Scientist: The target is acylphosphatase from Actinomycetes: MDDVIRRRALVHGSVQGVGFRFSTEGEADRLEVGGFVRNLRDGTVEVEVEGRPDRVALLLEWLREGPRGARVDRVDVSEVEPVGESAFETRH

The starting binder is this nanobody, with both chains numbered sequentially: QVQLVESGGGMVQPGGSLRLSCAASGFTSSNSSMSWVRRAPGKGPEWVSTINPSSDDIDYADSVKGRFTISRDNAKNTLYLQMNSLKPEDTALYYCAKFVSDPLRRGFYWGQGTQVTVSS

Computed backbone of the complex, before any changes:
Amino acid sequence: MDDVIRRRALVHGSVQGVGFRFSTEGEADRLEVGGFVRNLRDGTVEVEVEGRPDRVALLLEWLREGPRGARVDRVDVSEVEPVGESAFETRH
Amino acid sequence: QVQLVESGGGMVQPGGSLRLSCAASGFTSSNSSMSWVRRAPGKGPEWVSTINPSSDDIDYADSVKGRFTISRDNAKNTLYLQMNSLKPEDTALYYCAKFVSDPLRRGFYWGQGTQVTVSS
């Protein structure tokens, strides 16, 4: 059986108002991973990503750079339990 | 087939206004966000704004805040961008984009773009 993992990332920096959620949807589509992205009130971007370990790792690596116009200072990553999510969506 | 068609571009002097439209067709009842993205000459794509299906989660690039207003009419499957106080740096090919998250039809869909030129 192929592994499926899920990770939660908190992206810190100048990361809202730069199309982070839009760009994360694009990367998640390219990497065929599930999960969600949302803006938090403290100015961070929260991402949960689920899928093949190699694809999840690539998405997390991309988050450290982010879209054009973003300044990513830190990405805090933690493990979370997979929930079987194949869709990727923007949440409020 | 799925299609997005932008219109409303043109030439305008600095300080002017334009209203862009994006007609979406070929989508079944999909509850997805829509975005405007622009590409200036010699530059990569730059995200401009995104609006969710219910129009209560709207985000703008800092460079356009206060000048541009995104809106949508779900009954007509149409996205709009009202652009006021236009500047030469707003010159770009403006694209409409829609991300569909359904596993069966997942992907980004793009139009061909509409040209906006701001010059004196």

Every structure and every shift in binding here is a prediction, not a measurement.

What do the binder changes D57Q and S101M do to predicted affinity? D57 forms a salt bridge with target R21, and S101 grazes target A87 and F88.

Colleague: They reduce it greatly. No reliable bound structure emerges, so contacts cannot explain the loss. The starting nanobody remains the reference, the best design so far, on which new changes are made.

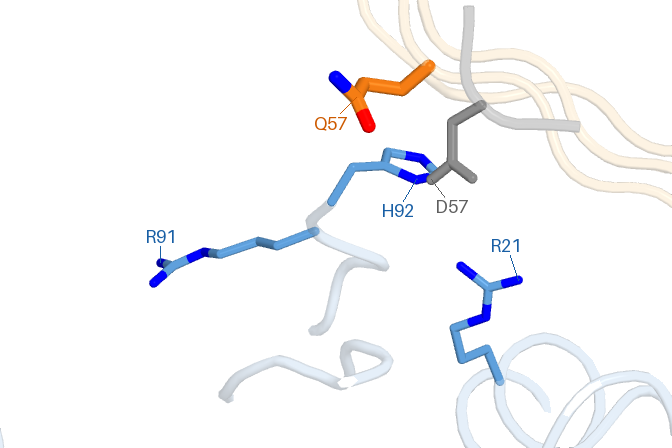
D57Q near target R21, R91 and H92, with the old side chain gray, the new one orange and target residues blue. These views use one predicted model apiece and draw its polar contacts as dashes; the description keeps to bonds found in a majority of the models.

Scientist: How does D57W, at that same partner of target R21, alter recognition?

Colleague: Predicted recognition worsens. The tryptophan lies against target R21 and H92 and hydrogen-bonds to H92, while binder D62 gains contact with target G17. These additions apparently do not repay trading a small acid for a bulky ring.

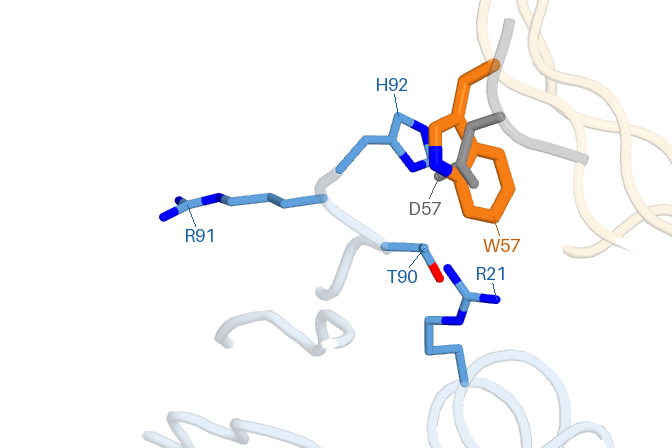
D57W beside target R21, T90, R91 and H92.

Scientist: Binder S35 touches target F22, and binder F108 covers target F22, E25 and G26. Does combining S35V with F108M damage binding?

Colleague: It does; predicted binding suffers badly. The nanobody cannot be placed with confidence, so the cause is unclear, though both changes border target F22.

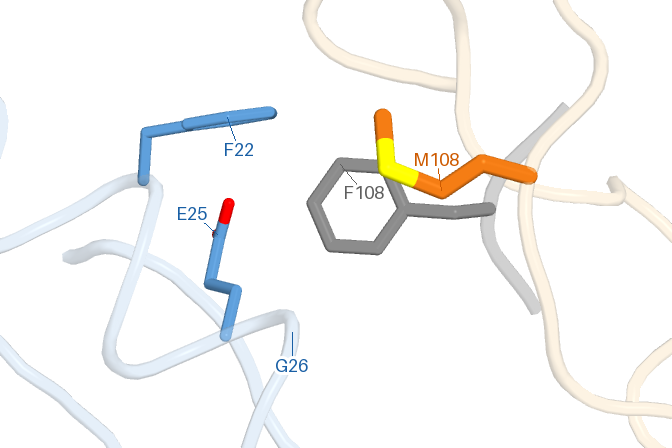
F108M with target F22, E25 and G26.

Scientist: Binder F99, in CDR3, rests against target E25 and D29. What does F99H do to affinity?

Colleague: It raises predicted affinity, and this design becomes the reference. Histidine keeps both contacts and adds a hydrogen bond to target D29, while binder P103 settles against target S86. A ring that can donate a hydrogen bond probably suits this acidic helix face better than a purely hydrophobic one.

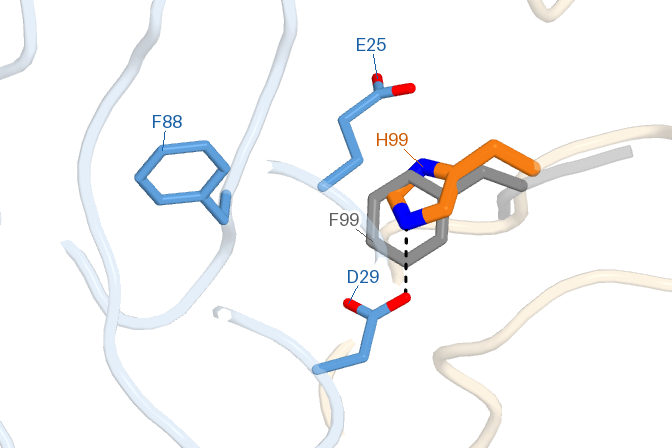
F99H with target E25, D29 and F88.

Scientist: Binder D59 also forms a salt bridge with target R21, and binder S101 skims target A87, F88 and E89. How do D59L and S101F alter recognition?

Colleague: Predicted recognition worsens sharply, with no dependable bound arrangement. The lost charge or the added bulk could be responsible, and this design cannot separate them.

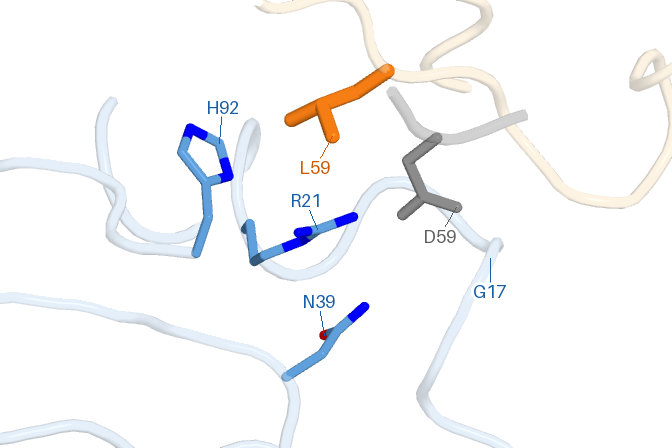
D59L among target G17, R21, N39 and H92.

Scientist: Does F108M alone damage binding, given the ring's contacts with target F22, E25 and G26?

Colleague: It doesn't; predicted binding is about the same, and the reference keeps F108. Methionine touches only target F22, and packing is lost between binder H99 and target D29 and between binder P103 and target S86. This tolerance suggests that S35V, or the pairing, caused the earlier loss, although that design lacked H99.

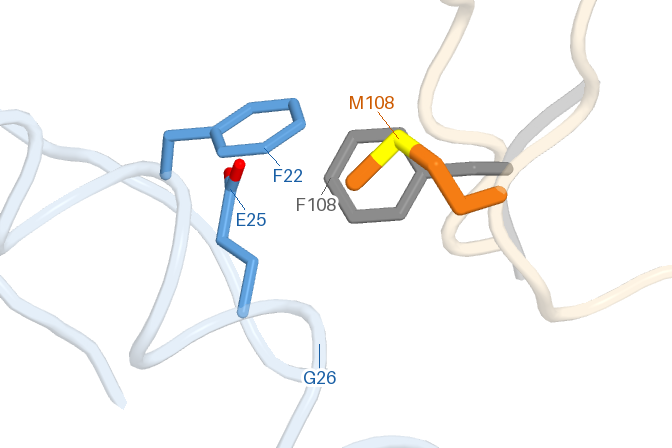
F108M beside target F22, E25 and G26.

Scientist: Binder D57 now pairs with target R21 and leans on target H92. What does D57Q alone do to affinity?

Colleague: It leaves predicted affinity roughly unchanged, so D57 stays. Glutamine gives up the salt bridge but still touches target H92 and hydrogen-bonds to it, which may compensate. D57Q alone therefore seems unlikely to explain the loss seen alongside S101M.

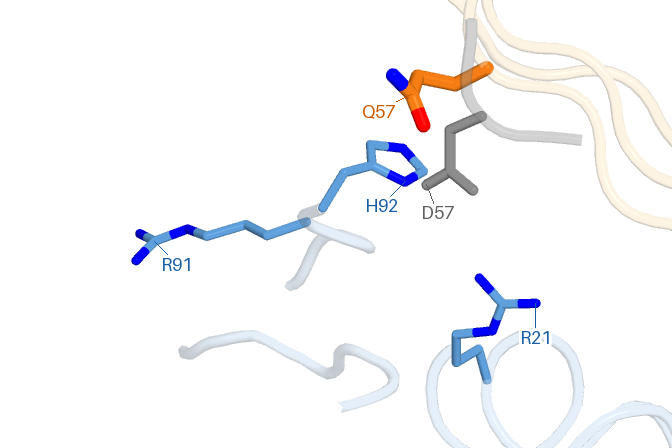
D57Q with target R21, R91 and H92.

Scientist: How does S101I alter recognition, where the serine only brushes target A87, F88 and E89?

Colleague: Predicted recognition is essentially unchanged, and the reference stands. Isoleucine makes only glancing contact with target A87 and E89, so it probably buries too little surface to matter.

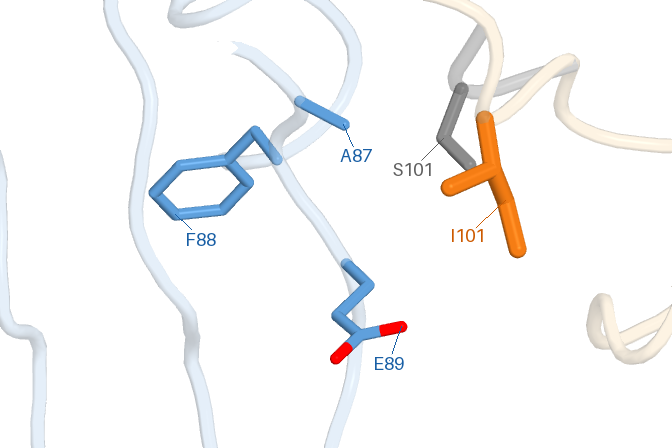
S101I near target A87, F88 and E89.

Scientist: Binder P103 sits against target S86 and A87, and binder F108 against target F22, E25 and G26. Does P103R with F108H damage binding?

Colleague: It doesn't; predicted binding improves, and both changes enter the reference. H108 touches target F22 and E25 and hydrogen-bonds to E25, whereas R103 finds no lasting partner. Binder S101 gains a hydrogen bond to the backbone of target F88, and binder D62 loses its backbone bond to target G17. Another histidine facing an acid is a plausible explanation, but P103R may contribute by reshaping the loop.

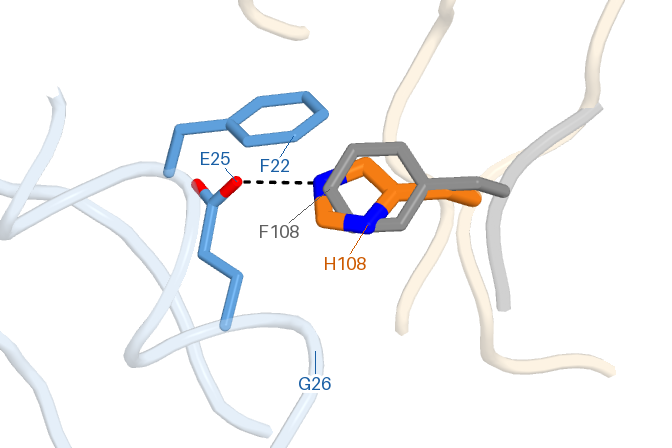
F108H with target F22, E25 and G26.

Scientist: Binder D57 bonds with target R21 and H92, while binder H99 touches target E25 and hydrogen-bonds to D29. What do D57S and H99F do to affinity?

Colleague: They reduce predicted affinity greatly. S57 hydrogen-bonds to target R21 and H92 but has no charge, and F99 contacts target E25 and F88 while leaving D29. Losing the salt bridge and the bond to D29 together probably outweighs the new contacts.

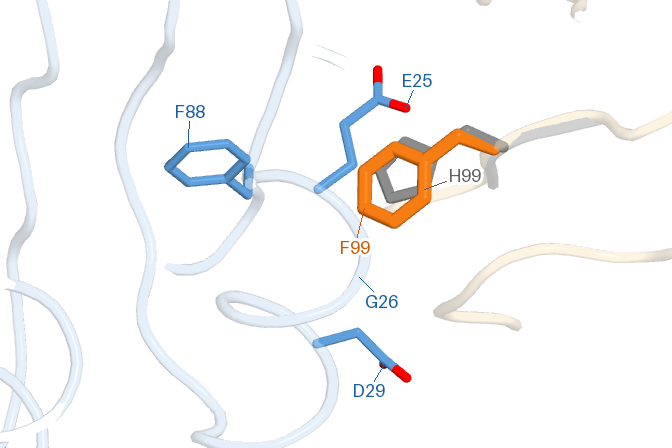
H99F among target E25, G26, D29 and F88.

Scientist: Binder N52, in CDR2, touches target H92, and binder L104, in CDR3, has no consistent contact. How do N52L and L104G alter recognition?

Colleague: Predicted recognition improves, making this the reference. L52 spreads across target T90, R91 and H92, while G104 still has no regular partner. Hydrogen bonds appear from binder S33 to target E25 and from binder D59 to target N39, though one from the binder's G107 backbone to target D29 disappears. Leucine's broader packing may explain the gain, but glycine's flexibility could also help.

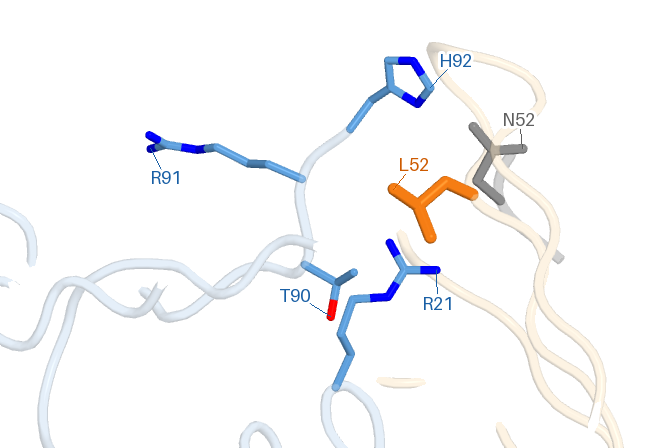
N52L beside target R21, T90, R91 and H92.

Scientist: Binder H99 and H108 hydrogen-bond to target D29 and E25, respectively. Do H99Y and H108F damage binding?

Colleague: They do; predicted binding suffers heavily. Y99 lies against target E25, D29 and F88, and F108 against target F22, E25 and G26, but neither hydrogen-bonds there. The new bonds from binder S33 and D59 also vanish. Aromatic packing seems a poor substitute for that polar network.

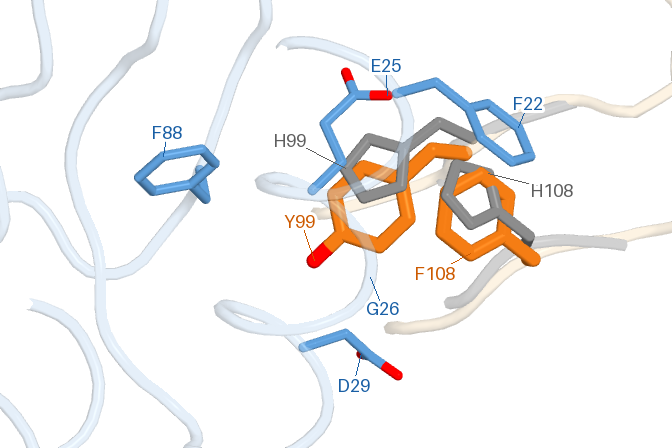
H108F and H99Y with target F22, E25, G26, D29 and F88.

Scientist: Binder L52 spans target T90 to H92, and binder H99 meets target E25 and D29. What do the reversions L52N and H99F do to affinity?

Colleague: They reduce predicted affinity. N52 reaches only target H92, and F99 touches both acids without a hydrogen bond. Binder S33 and D59 again lose their bonds to target E25 and N39. Both reversions plausibly cost something, but their shares are unknown.

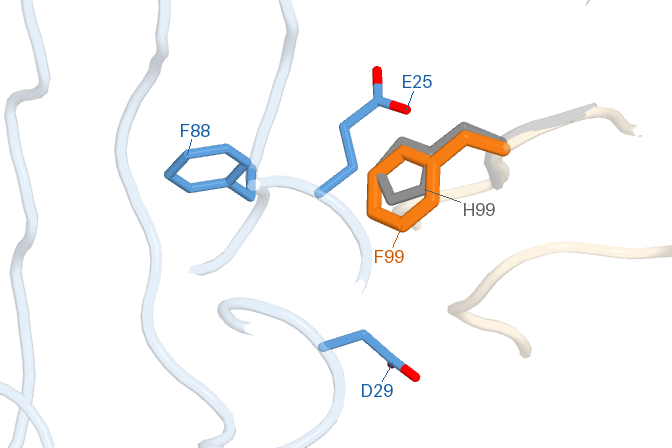
H99F near target E25, D29 and F88.

Scientist: Binder A97 touches target F22, while binder S101 rests on target A87 and bonds to the F88 backbone. How do A97V and S101Q alter recognition?

Colleague: Predicted recognition becomes much worse. V97 still meets target F22, but Q101 scarcely reaches target A87 and the backbone bond is gone. The nanobody shifts, pulling its L52 off target T90 and R91 and bringing its K43 near the likewise positive target R68. One or both larger side chains may not fit the previous orientation.

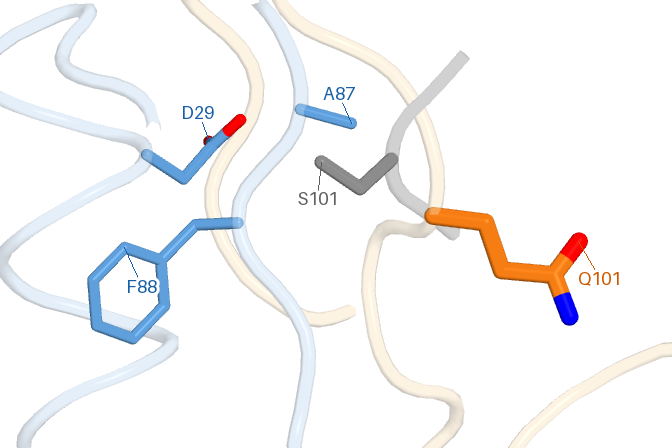
S101Q with target D29, A87 and F88.

Scientist: Does L52S with H99F damage binding? That replaces the leucine along target T90 to H92 and the histidine bonded to target D29.

Colleague: It does; predicted binding suffers. S52 contacts only target H92, and F99 lies against target E25, D29 and F88 without a hydrogen bond. Binder S33 switches its bond from target E25 to H92. As with the double reversion, reduced packing and lost polar contacts are the likely causes.

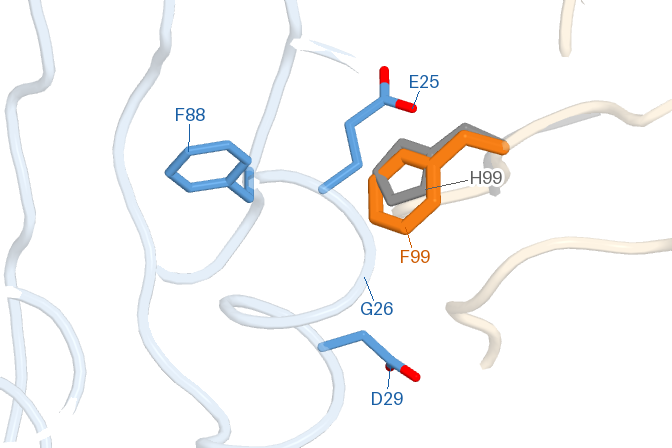
H99F beside target E25, G26, D29 and F88.

Scientist: Binder D57 has its salt bridge to target R21 and hydrogen bond to target H92. What does D57P do to affinity?

Colleague: It reduces predicted affinity. Proline makes neither interaction and only grazes target H92. Its side chain offers no polar group in compensation, and it may also constrain the CDR2 backbone.

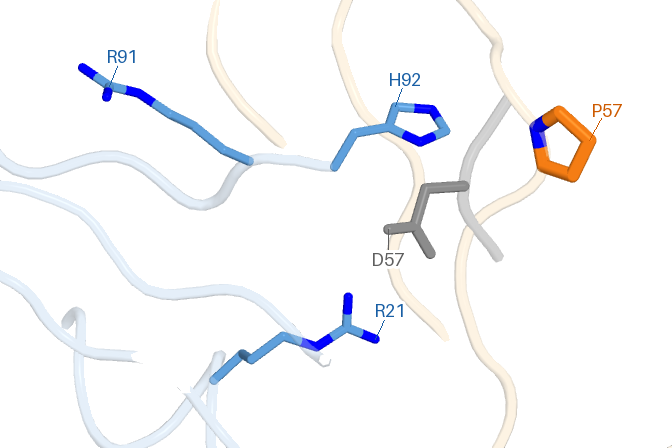
D57P near target R21, R91 and H92.

Scientist: How does D57R, at that same contact with target R21 and H92, alter recognition?

Colleague: Predicted recognition worsens greatly. Arginine still touches and hydrogen-bonds to target H92, but the salt bridge goes. Binder L52 also loses target R91, and binder D59 its bond to target N39. Since neutral glutamine is tolerated in an earlier reference, repulsion near target R21 and R91 is a likely additional penalty.

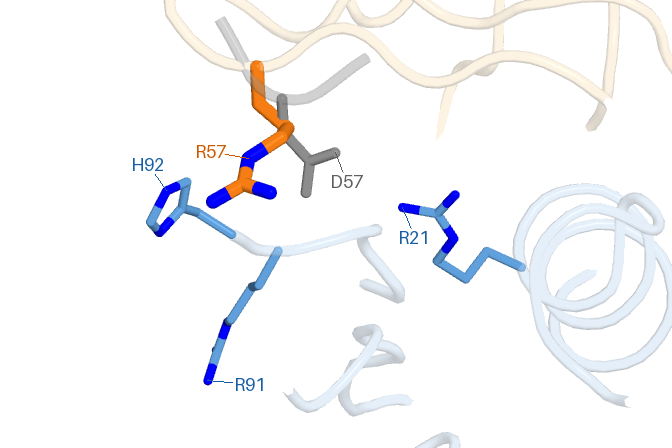
D57R with target R21, R91 and H92.

Scientist: Binder R106 forms a salt bridge with target D29, touches E32 and bonds to the target backbone at A28, V33 and S86. Binder H108 engages target F22 and E25. Do R106N and H108M damage binding?

Colleague: They do; predicted binding suffers severely. N106 contacts target D29, A87 and F88 and bonds to the backbone at V33 and F88, but cannot form the salt bridge. M108 keeps target F22 and bonds through its own backbone to target D29, but loses E25. Poorer pairing with both acids probably contributes, though neither change is isolated.

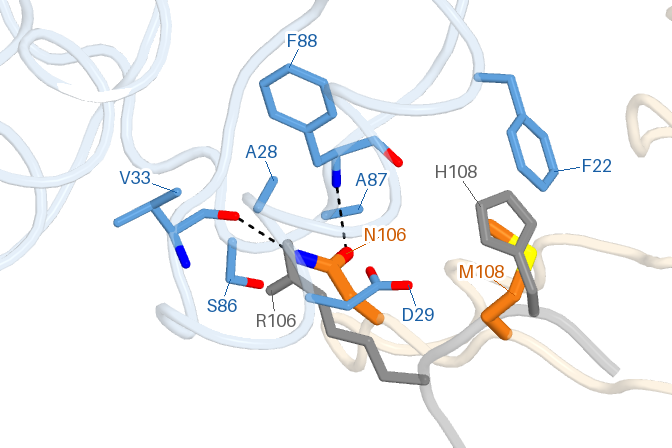
R106N and H108M among target F22, A28, D29, V33, S86, A87 and F88.

Scientist: Binder H99 hydrogen-bonds to target D29, and binder S101 to the backbone of target F88. What do H99K and S101G do to affinity?

Colleague: They reduce predicted affinity sharply. K99 touches target E25 and forms a salt bridge with D29, but G101 has no stable contact. Binder S33, L52 and D59 lose their respective links to target E25, R91 and N39. A complementary charge apparently cannot offset those combined losses.

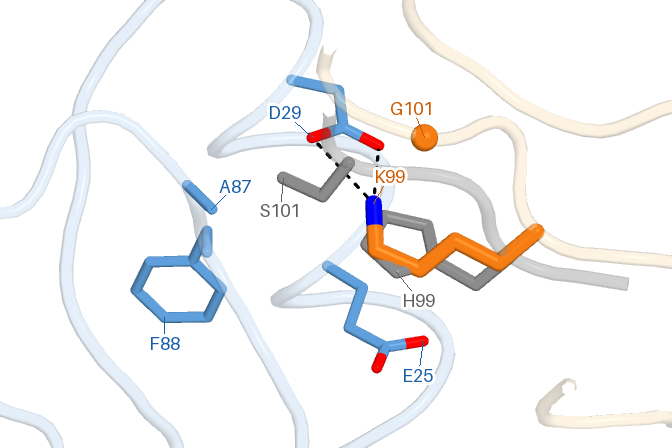
H99K and S101G with target E25, D29, A87 and F88.

Scientist: Which design is best overall?

Colleague: The one carrying N52L, F99H, P103R, L104G and F108H. It is predicted to bind far better than the start, and its interface is modelled with confidence. Its sequence is: QVQLVESGGGMVQPGGSLRLSCAASGFTSSNSSMSWVRRAPGKGPEWVSTILPSSDDIDYADSVKGRFTISRDNAKNTLYLQMNSLKPEDTALYYCAKHVSDRGRRGHYWGQGTQVTVSS

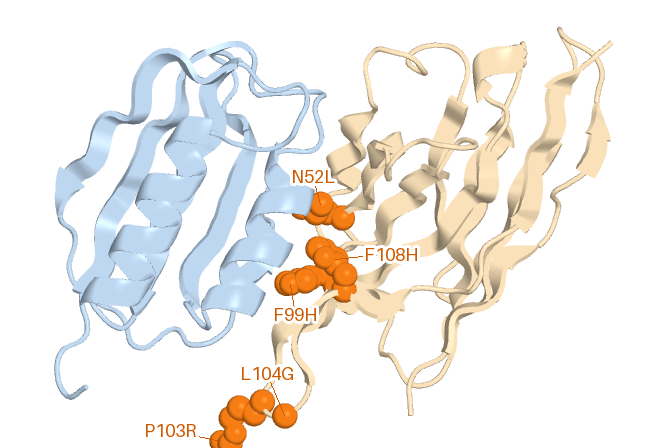
The whole final complex, with the target pale blue, the binder pale orange and side chains that differ from the start as orange spheres.

Scientist: What does this target want from a binder?

Colleague: The predictions favor a close fit around target F22, supplied by binder S35, V37, W47, A97, H108 and W110, with polar partners for the neighbouring acids. Binder H99 and H108 both pack and hydrogen-bond, to target D29 and E25 respectively, while binder R106 ties D29 and the nearby target backbone to CDR3.

They also favor leucine at binder position 52 against target T90 to H92, aspartates at binder 57 and 59 facing target R21, and a small hydrogen-bonding serine at binder 101. Binder R103 and G104 make no steady contacts, so their individual value is unknown.

The predictions argue against arginine, proline or tryptophan at binder 57, and against exchanging the histidines for more hydrophobic side chains. Extra bulk at binder 35 or 97 also looks risky, although that evidence, like much of the rest, comes from paired changes.